Designing a minibinder against the G domain of RsgA

How can a small protein grip a surface where oily side chains lie among negative charges? Covering hydrophobic groups is favorable, but taking water away from a carboxylate is costly unless something replaces it. A mostly helical site poses this problem on our target, the CP-type G domain of the small ribosomal subunit biogenesis GTPase RsgA from Flavobacterium psychrophilum. Every structure and every change in binding here is computed, not measured.

The target sequence: LSHQMHIIASNLDYVFLLITINNPPTTTNFIDRFLVTAQAYGIETILVFNKIDTYNEAMLDEQLFMQYIYQEIGYKCLRVSSTEGKGIEELKNIMKNKVTMFSGHSGVGKSTLVNAMEPTLHLKTKTISEQSKQGQHTTTFAEMYDLSFGAQIIDTPGIKGF

The starting minibinder, 86 residues long: MLNYLKIIYASKKLGLYRFGVVVRRKKGGKTESFLVVLKFEENKDFDLEIEDAEGLDEKDIKNLKKLIEENKDKFKEEARKVDENQ

The two are predicted to dock like this:
């Protein structure tokens, strides 16, 4: 909550918060805490409901209820399925000429979604680093990757979500 | 064709009712569900307007309008409940 997050925030156009109804369940408490933190750093958040092809009717109702309440508050929401390709082209269009980051619980399908958009993800094009407070070591805490459709993503393997 | 309608949320603000609605169709043995947002101004004829129907094509919209008409009493009852909680 920190200098590193301010650097990340200054480089981002959007953060995509990935949400699944189960495996893992994403609660409104988790979403709300994420949104408060993102707002504190001035980061615009888009909610992405993932794995929608896997839901039965009751789970689809729950997903759409969550989507409705956050849309009413003013957040943009997307529904995607990596395996069926649903929503993937819309997501790519939003990402074009933008710098974005994907966040969410472990297991929400981040890697699968990124692979669906860019099956042969290219090597990082830039590192984001800071010098230690003691001045002795430069620490890389995020990496930027170019995607073939004109998008860039930031990955933060050393920083857990907000 | 759409053959399911469920009102999942209803609210009223400044004379405007808004409804969050789930609609469904089956296609190739697979259920597709969509979020639709409808609105209705209090002092007009009961005429629900589609505010948002993302994912529905022209044929779906035509079908949705029929489904809304078939379920008009449900919307009137939800509006009445909203008024009672004001």
């Amino acid at each position: 909550l920190s200098h590193q997050m301010h650097i990340i925030a200054s480089n981002l156009d959007y953060v995509f918060l990935l949400i699944t109804i189960n495996n893992p369940p994403t609660t409104t408490n988790f979403i709300d805490r994420f949104l408060v933190t993102a707002q504190a750093y001035g980061i615009e958040t888009i909610l992405v409901f993932n794995k929608i092809d896997t839901y039965n009717e009751a789970m689809l109702d729950e997903q759409l209820f969550m989507q409705y309440i956050y849309q009413e508050i003013g957040y943009k929401c997307l529904r995607v399925s990596s395996t069926e390709g649903k929503g993937i082209e819309e997501l790519k269009n939003i990402m074009k000429n933008k710098v974005t980051m994907f966040s969410g619980h472990s297991g929400v399908g981040k890697s699968t979604l990124v692979n669906a958009m860019e099956p042969t993800l290219h090597l990082k094009t830039k590192t984001i680093s800071e010098q230690s407070k003691q001045g002795q070591h430069t620490t890389t805490f995020a990496e930027m990757y170019d995607l073939s459709f004109g998008a860039q993503i930031i990955d933060t393997p050393g920083i857990k979500g907000f | 064709m759409l053959n399911y309608l469920k009102i999942i949320y209803a609210s009223k603000k400044l004379g405007l009712y808004r409804f969050g609605v789930v609609v469904r169709r089956k296609k190739g043995g697979k259920t597709e569900s969509f979020l639709v947002v409808l609105k209705f101004e209090e002092n007009k004829d009961f005429d629900l307007e589609i505010e948002d129907a993302e994912g529905l094509d022209e044929k779906d919209i035509k079908n949705l309008k029929k489904l809304i008409e078939e379920n008009k009493d449900k919307f009137k009852e939800e509006a009445r409940k909203v008024d009672e909680n004001q």

Each mutant is made from, and compared with, the best design so far, called the reference. Mutations are always in the binder, and target residues are identified as such.

1. L35, on the binder's third strand, rests against the target's Q67 and Y68. Does L35V improve binding? Result: No, predicted binding is much worse, and the starting design remains the reference. The mutant cannot be placed confidently on the target. Valine is still hydrophobic, but it may be too short to reach leucine's partners.

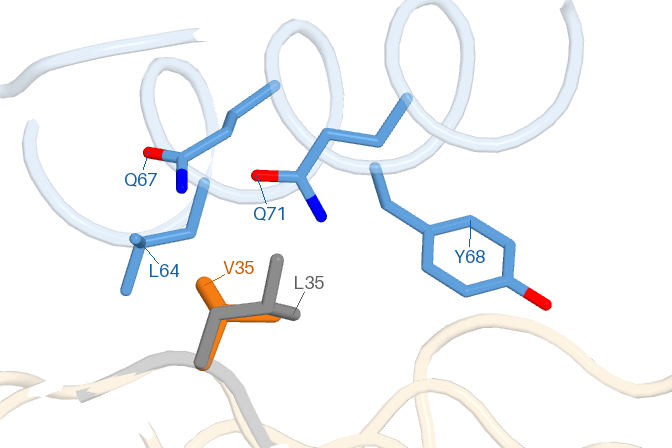
L35V laid onto the reference pose, with the old side chain gray, the new one orange, and the target's L64, Q67, Y68 and Q71 blue. In every panel, a dashed line is a polar contact in that particular model; the text goes by what most predictions agree on, which may be fewer bonds.

2. On the first strand, Y4 grazes the target's D61 and K6 forms a salt bridge with it, while K30 on the third pairs with the target's E84. If Y4I, K6R and K30F are made together, does binding suffer? Result: Yes, it is predicted to suffer greatly, and none is kept. No reliable complex emerges. Arginine preserves a positive charge whereas phenylalanine removes one, but the blame cannot be divided.

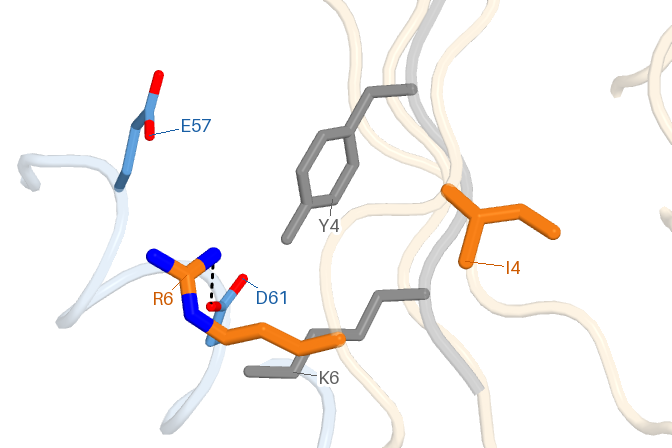
K6R and Y4I beside the target's E57 and D61.

3. V22, on the second strand, sits against the target's L64. Does V22Q gain or lose affinity? Result: It loses a great deal of predicted affinity, so valine stays. The binding geometry becomes uncertain, plausibly because a longer, polar side chain is a poor partner for leucine, which offers the amide no side-chain hydrogen bond.

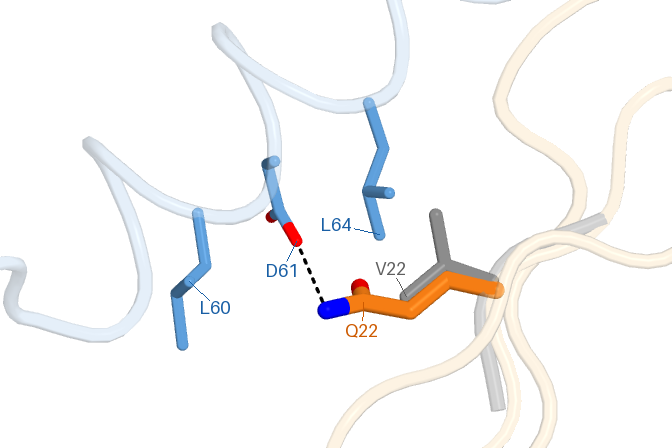
V22Q with the target's L60, D61 and L64.

4. Suppose K6E is introduced, replacing the lysine that pairs with the target's D61. What happens to binding? Result: It is expected to weaken sharply, and the reference stands. The mutant finds no convincing position. Reversing the charge probably turns an attraction into a repulsion between carboxylates.

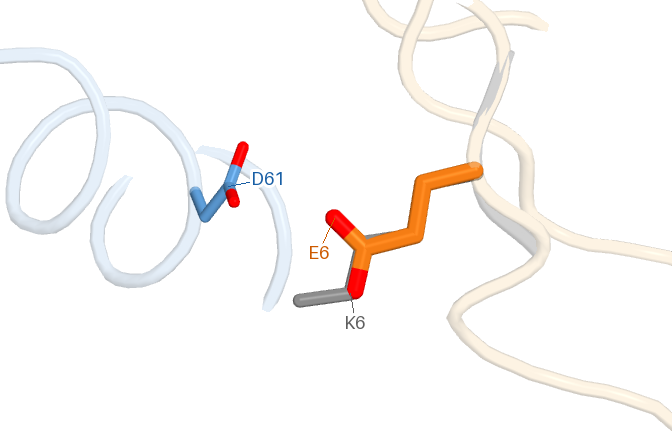
K6E overlaid on the reference pose, next to the target's D61.

5. V22 contacts the target's L64, and D52 on the fourth strand brushes the target's Q71. R24, on the second, lies along the target's E57, hydrogen-bonds to its backbone, and forms salt bridges with the target's E57 and D61. With V22K, R24K and D52E, does the binder become less sticky? Result: Yes, far less sticky in the prediction, and all are dropped. No dependable interface remains to inspect. Putting a charge against leucine and losing arginine's hydrogen bonds could both contribute.

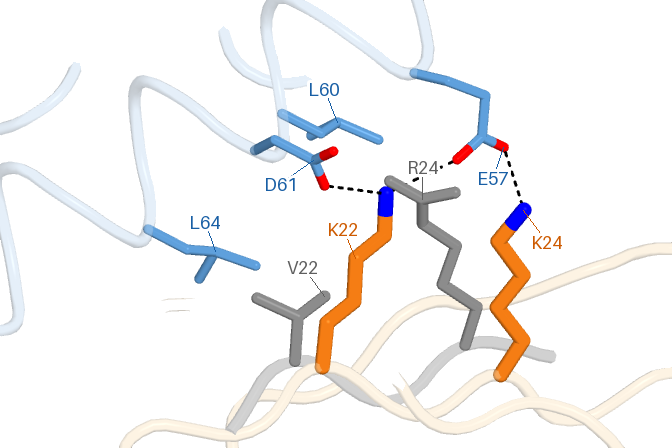
V22K and R24K near the target's E57, L60, D61 and L64.

6. On the third strand, F34 skims the target's L64 and R79, and L35 meets the target's Q67 and Y68. The loop residue E54 lies near a like charge, the target's E90. Do F34L, L35W and E54D improve binding? Result: No, modelled binding is much worse, leaving the reference unchanged. The mutant has no clear placement. Tryptophan may be too bulky where valine seems too small, though the accompanying mutations cloud that reading.

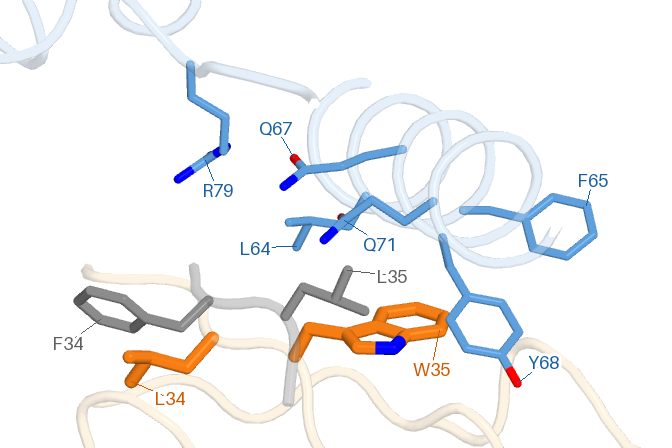
L35W and F34L with the target's L64, F65, Q67, Y68, Q71 and R79.

7. E32, on the third strand, makes only glancing contact with the target's K86. If E32M is made, does binding suffer? Result: Yes, computed binding suffers, and glutamate is retained. The complex is no longer well defined. A loose attraction between opposite charges may be lost, but so faint a contact does not fully explain the result.

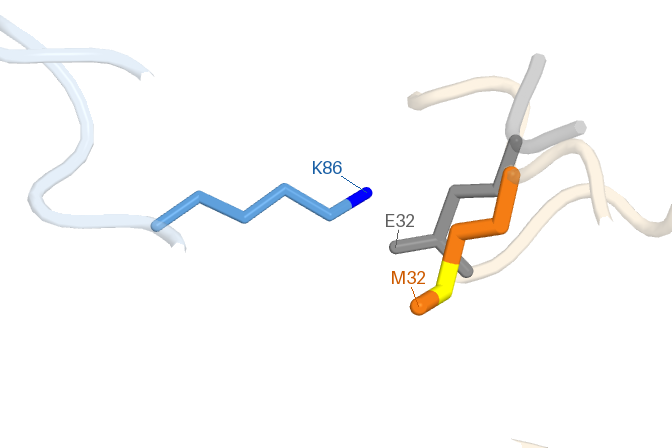
E32M beside the target's K86.

8. Return to E54, the loop carboxylate near the target's E90. Does E54Y gain or lose affinity? Result: Neither; predicted affinity is about the same, and the mutation is not carried forward. The tyrosine makes no persistent contact with the target. Any repulsion it relieves is probably weak, perhaps because water screens the charges.

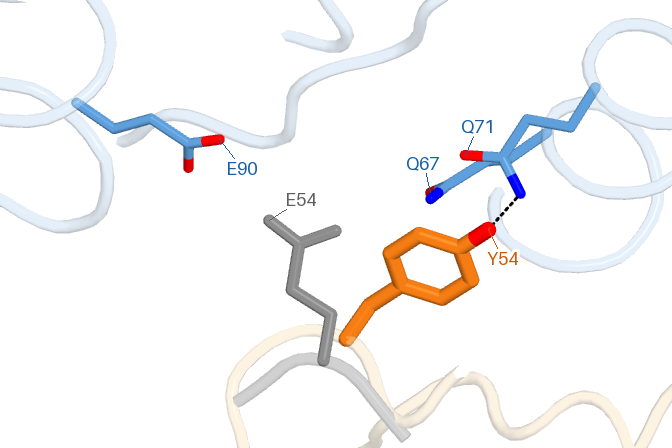
E54Y with the target's Q67, Q71 and E90.

9. Suppose R24A trims away the side chain that engages the target's E57 and D61. What happens to binding? Result: It is predicted to weaken greatly, so arginine stays. No trustworthy arrangement of the proteins appears. The likely reason is that a methyl group supplies neither the reach, the charge nor the hydrogen bonds that suit this acidic patch.

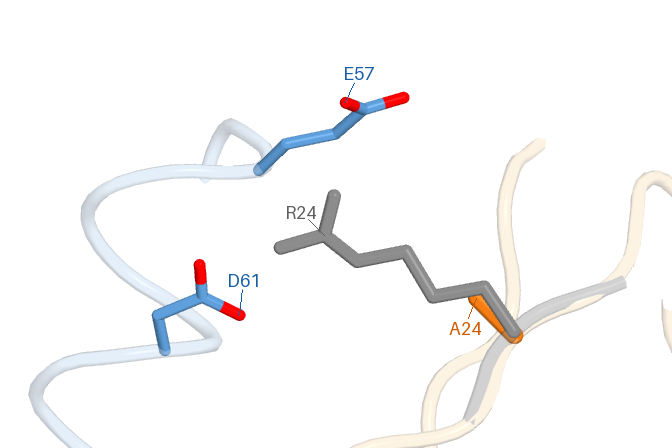
R24A superimposed on the reference pose, with the target's E57 and D61.

10. K30 forms a salt bridge with E84, in a target loop. With K30M, does the binder become less sticky? Result: Yes, it is modelled as less sticky, and lysine is kept. Where the mutant sits is uncertain. Methionine is long and flexible like lysine but uncharged, which suggests that the charge is what counts.

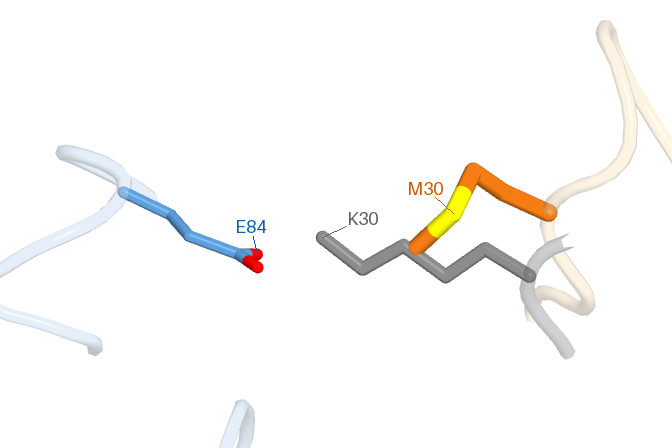
K30M next to the target's E84.

11. Now take R24K alone, at the arginine facing the target's E57 and D61. Does it improve binding? Result: No, predicted binding is far worse, and the reference holds. The mutant lacks a credible docking position, so positive charge alone appears insufficient. Arginine's flat guanidinium reaches farther than lysine's amine and may be better able to engage several oxygens at once.

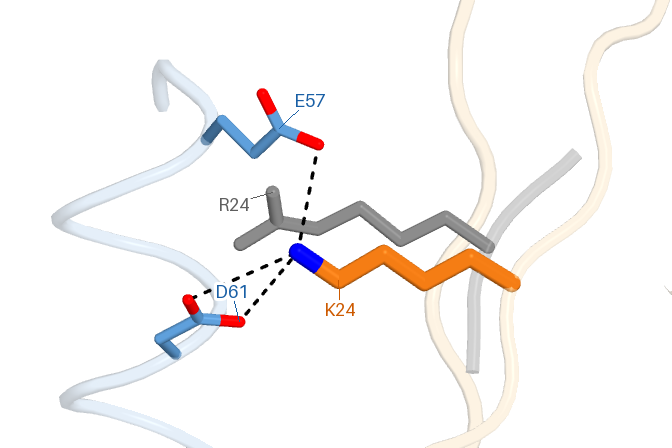
R24K facing the target's E57 and D61.

12. If K6F is made, putting an aromatic ring in place of the lysine paired with the target's D61, does binding suffer? Result: Yes, it is expected to suffer badly, and K6 remains. The interface cannot be modelled reliably. Since both a neutral and an acidic replacement fare poorly, the salt bridge itself probably matters.

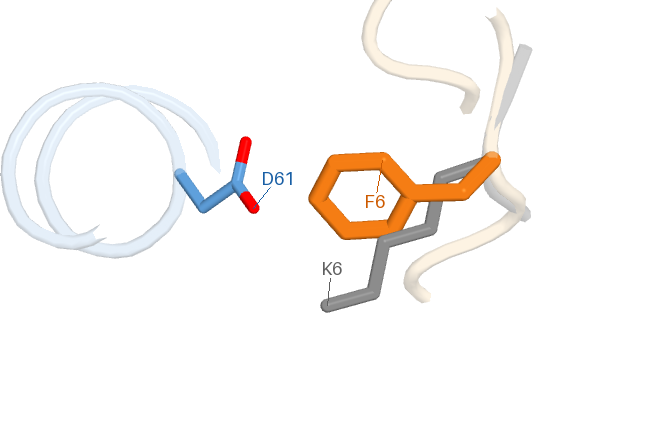
K6F laid onto the reference pose, beside the target's D61.

13. I8, on the first strand, leans on the target's F65. Does I8L gain or lose affinity? Result: It gains predicted affinity and becomes the reference. L8 contacts the target's L64 as well as F65. Elsewhere, the binder's Y9 now meets the target's F65, while R24 loses its salt bridge to the target's E57. Leucine branches farther from the backbone than isoleucine, which may fit the same volume more snugly against the helix.

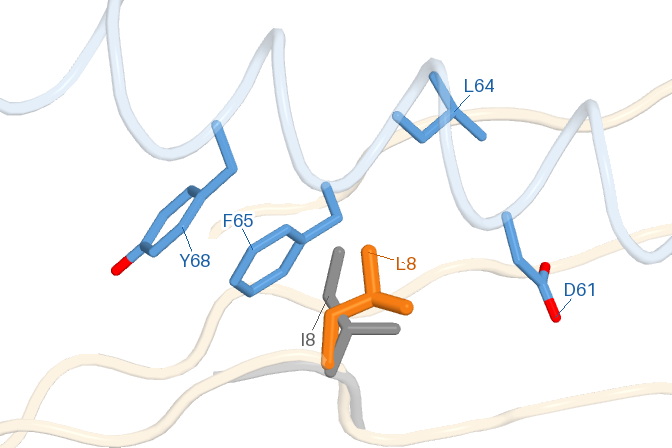
I8L among the target's D61, L64, F65 and Y68.

14. S33, on the third strand, makes a backbone hydrogen bond to R79 in a target strand. Suppose S33V is introduced. What happens to binding? Result: Computed binding weakens sharply, so the I8L reference stands. No settled complex emerges. Valine has the same backbone groups, but its branched side chain may prevent the close approach that the bond requires.

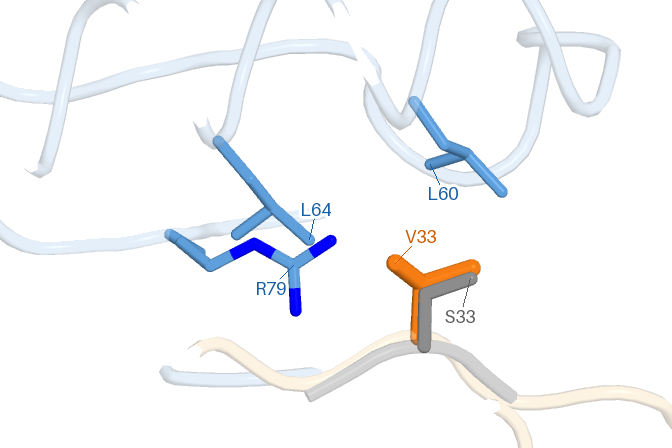
S33V overlaid on the reference pose, with the target's L60, L64 and R79.

15. G20, on the second strand, scarcely reaches the target's Y68. With G20A, does the binder become less sticky? Result: No, it is predicted to be much stickier, and G20A joins I8L in the reference. A20 presses against the target's Y68, and R24 regains its salt bridge to the target's E57. The methyl group probably fills a gap beside the ring, and replacing glycine may also steady the strand.

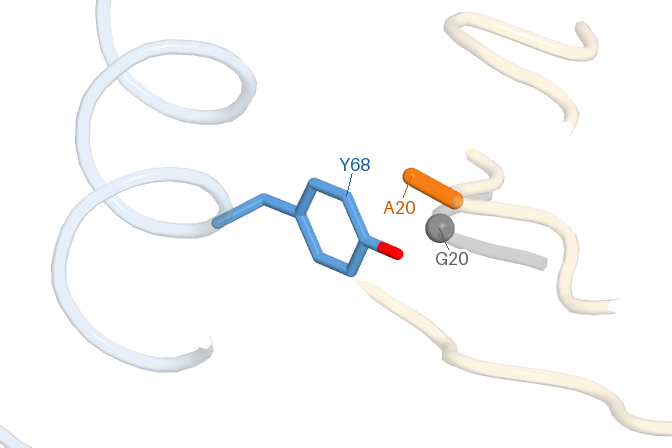
G20A beside the target's Y68.

16. Y9, on the first strand, touches the target's F65 and Y68. On the second, R18 pairs with the target's E72, while V23 has no lasting target contact. Do Y9H, R18K and A in place of V23 (V23A) improve binding? Result: Yes, predicted binding improves, and all three enter the reference. H9 keeps only the contact with the target's F65, K18 preserves the salt bridge, and A23 still makes no stable contact. These contacts do not explain the gain, and no single mutation can be credited.

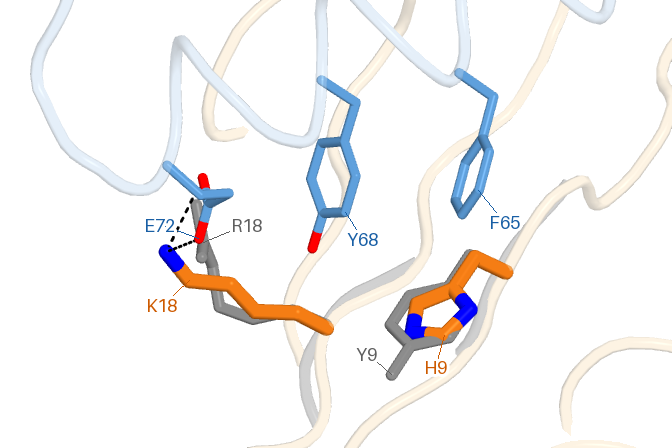
Y9H and R18K with the target's F65, Y68 and E72.

17. A20 lies against the target's Y68. If A20R is made, does binding suffer? Result: Yes, modelled binding suffers severely, and alanine stays. The mutant cannot be positioned with confidence. A space that suits a methyl group probably has no room for a long, charged side chain.

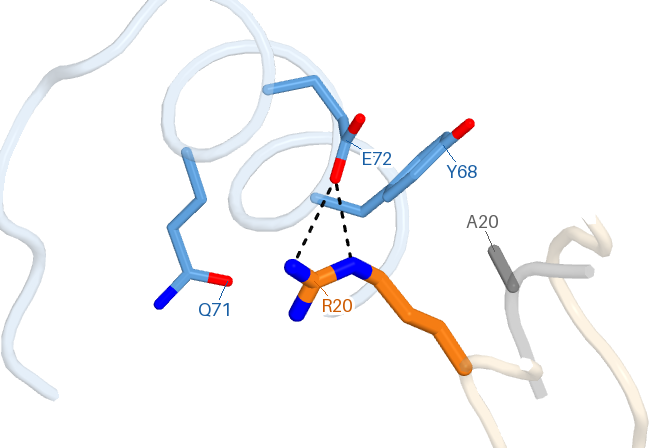
A20R near the target's Y68, Q71 and E72.

The best design carries I8L, Y9H, R18K, G20A and V23A. Its interface is confidently modelled, and its predicted binding is far better than the starting design's.

Its sequence: MLNYLKILHASKKLGLYKFAVVARRKKGGKTESFLVVLKFEENKDFDLEIEDAEGLDEKDIKNLKKLIEENKDKFKEEARKVDENQ

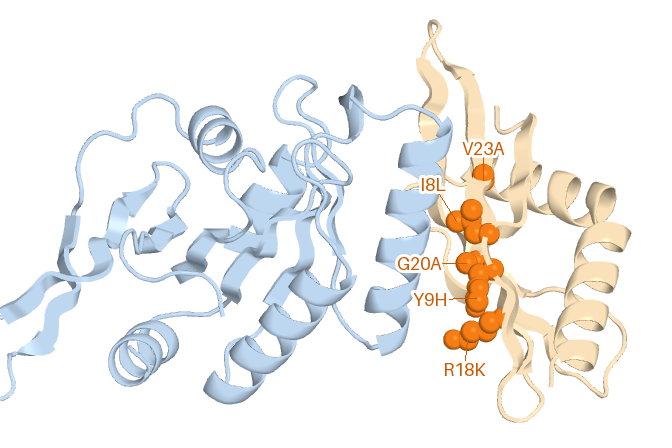
The whole final complex, with the target pale blue, the binder pale orange, and side chains that differ from the start as orange spheres.

What, then, does this target want? The predictions favor a sheet that lays closely fitted side chains over the target's L64, F65 and Y68. On the binder, that means leucine at 8 and 35, alanine at 20 and valine at 22. H9 and V37 add to this cover, though neither is tested alone. Serine is favored over valine at 33, where the final design touches the target's L60 and makes a backbone hydrogen bond to its R79.

Around this center, the predictions favor positive charges: K6 for the target's D61, R24 for its E57 and D61, K30 for its E84, and lysine or arginine at 18 for its E72. They argue against removing the charge at binder positions 6 or 30, exchanging R24 even for lysine, making 22 polar, shortening L35, crowding 20, or trading E32 for methionine.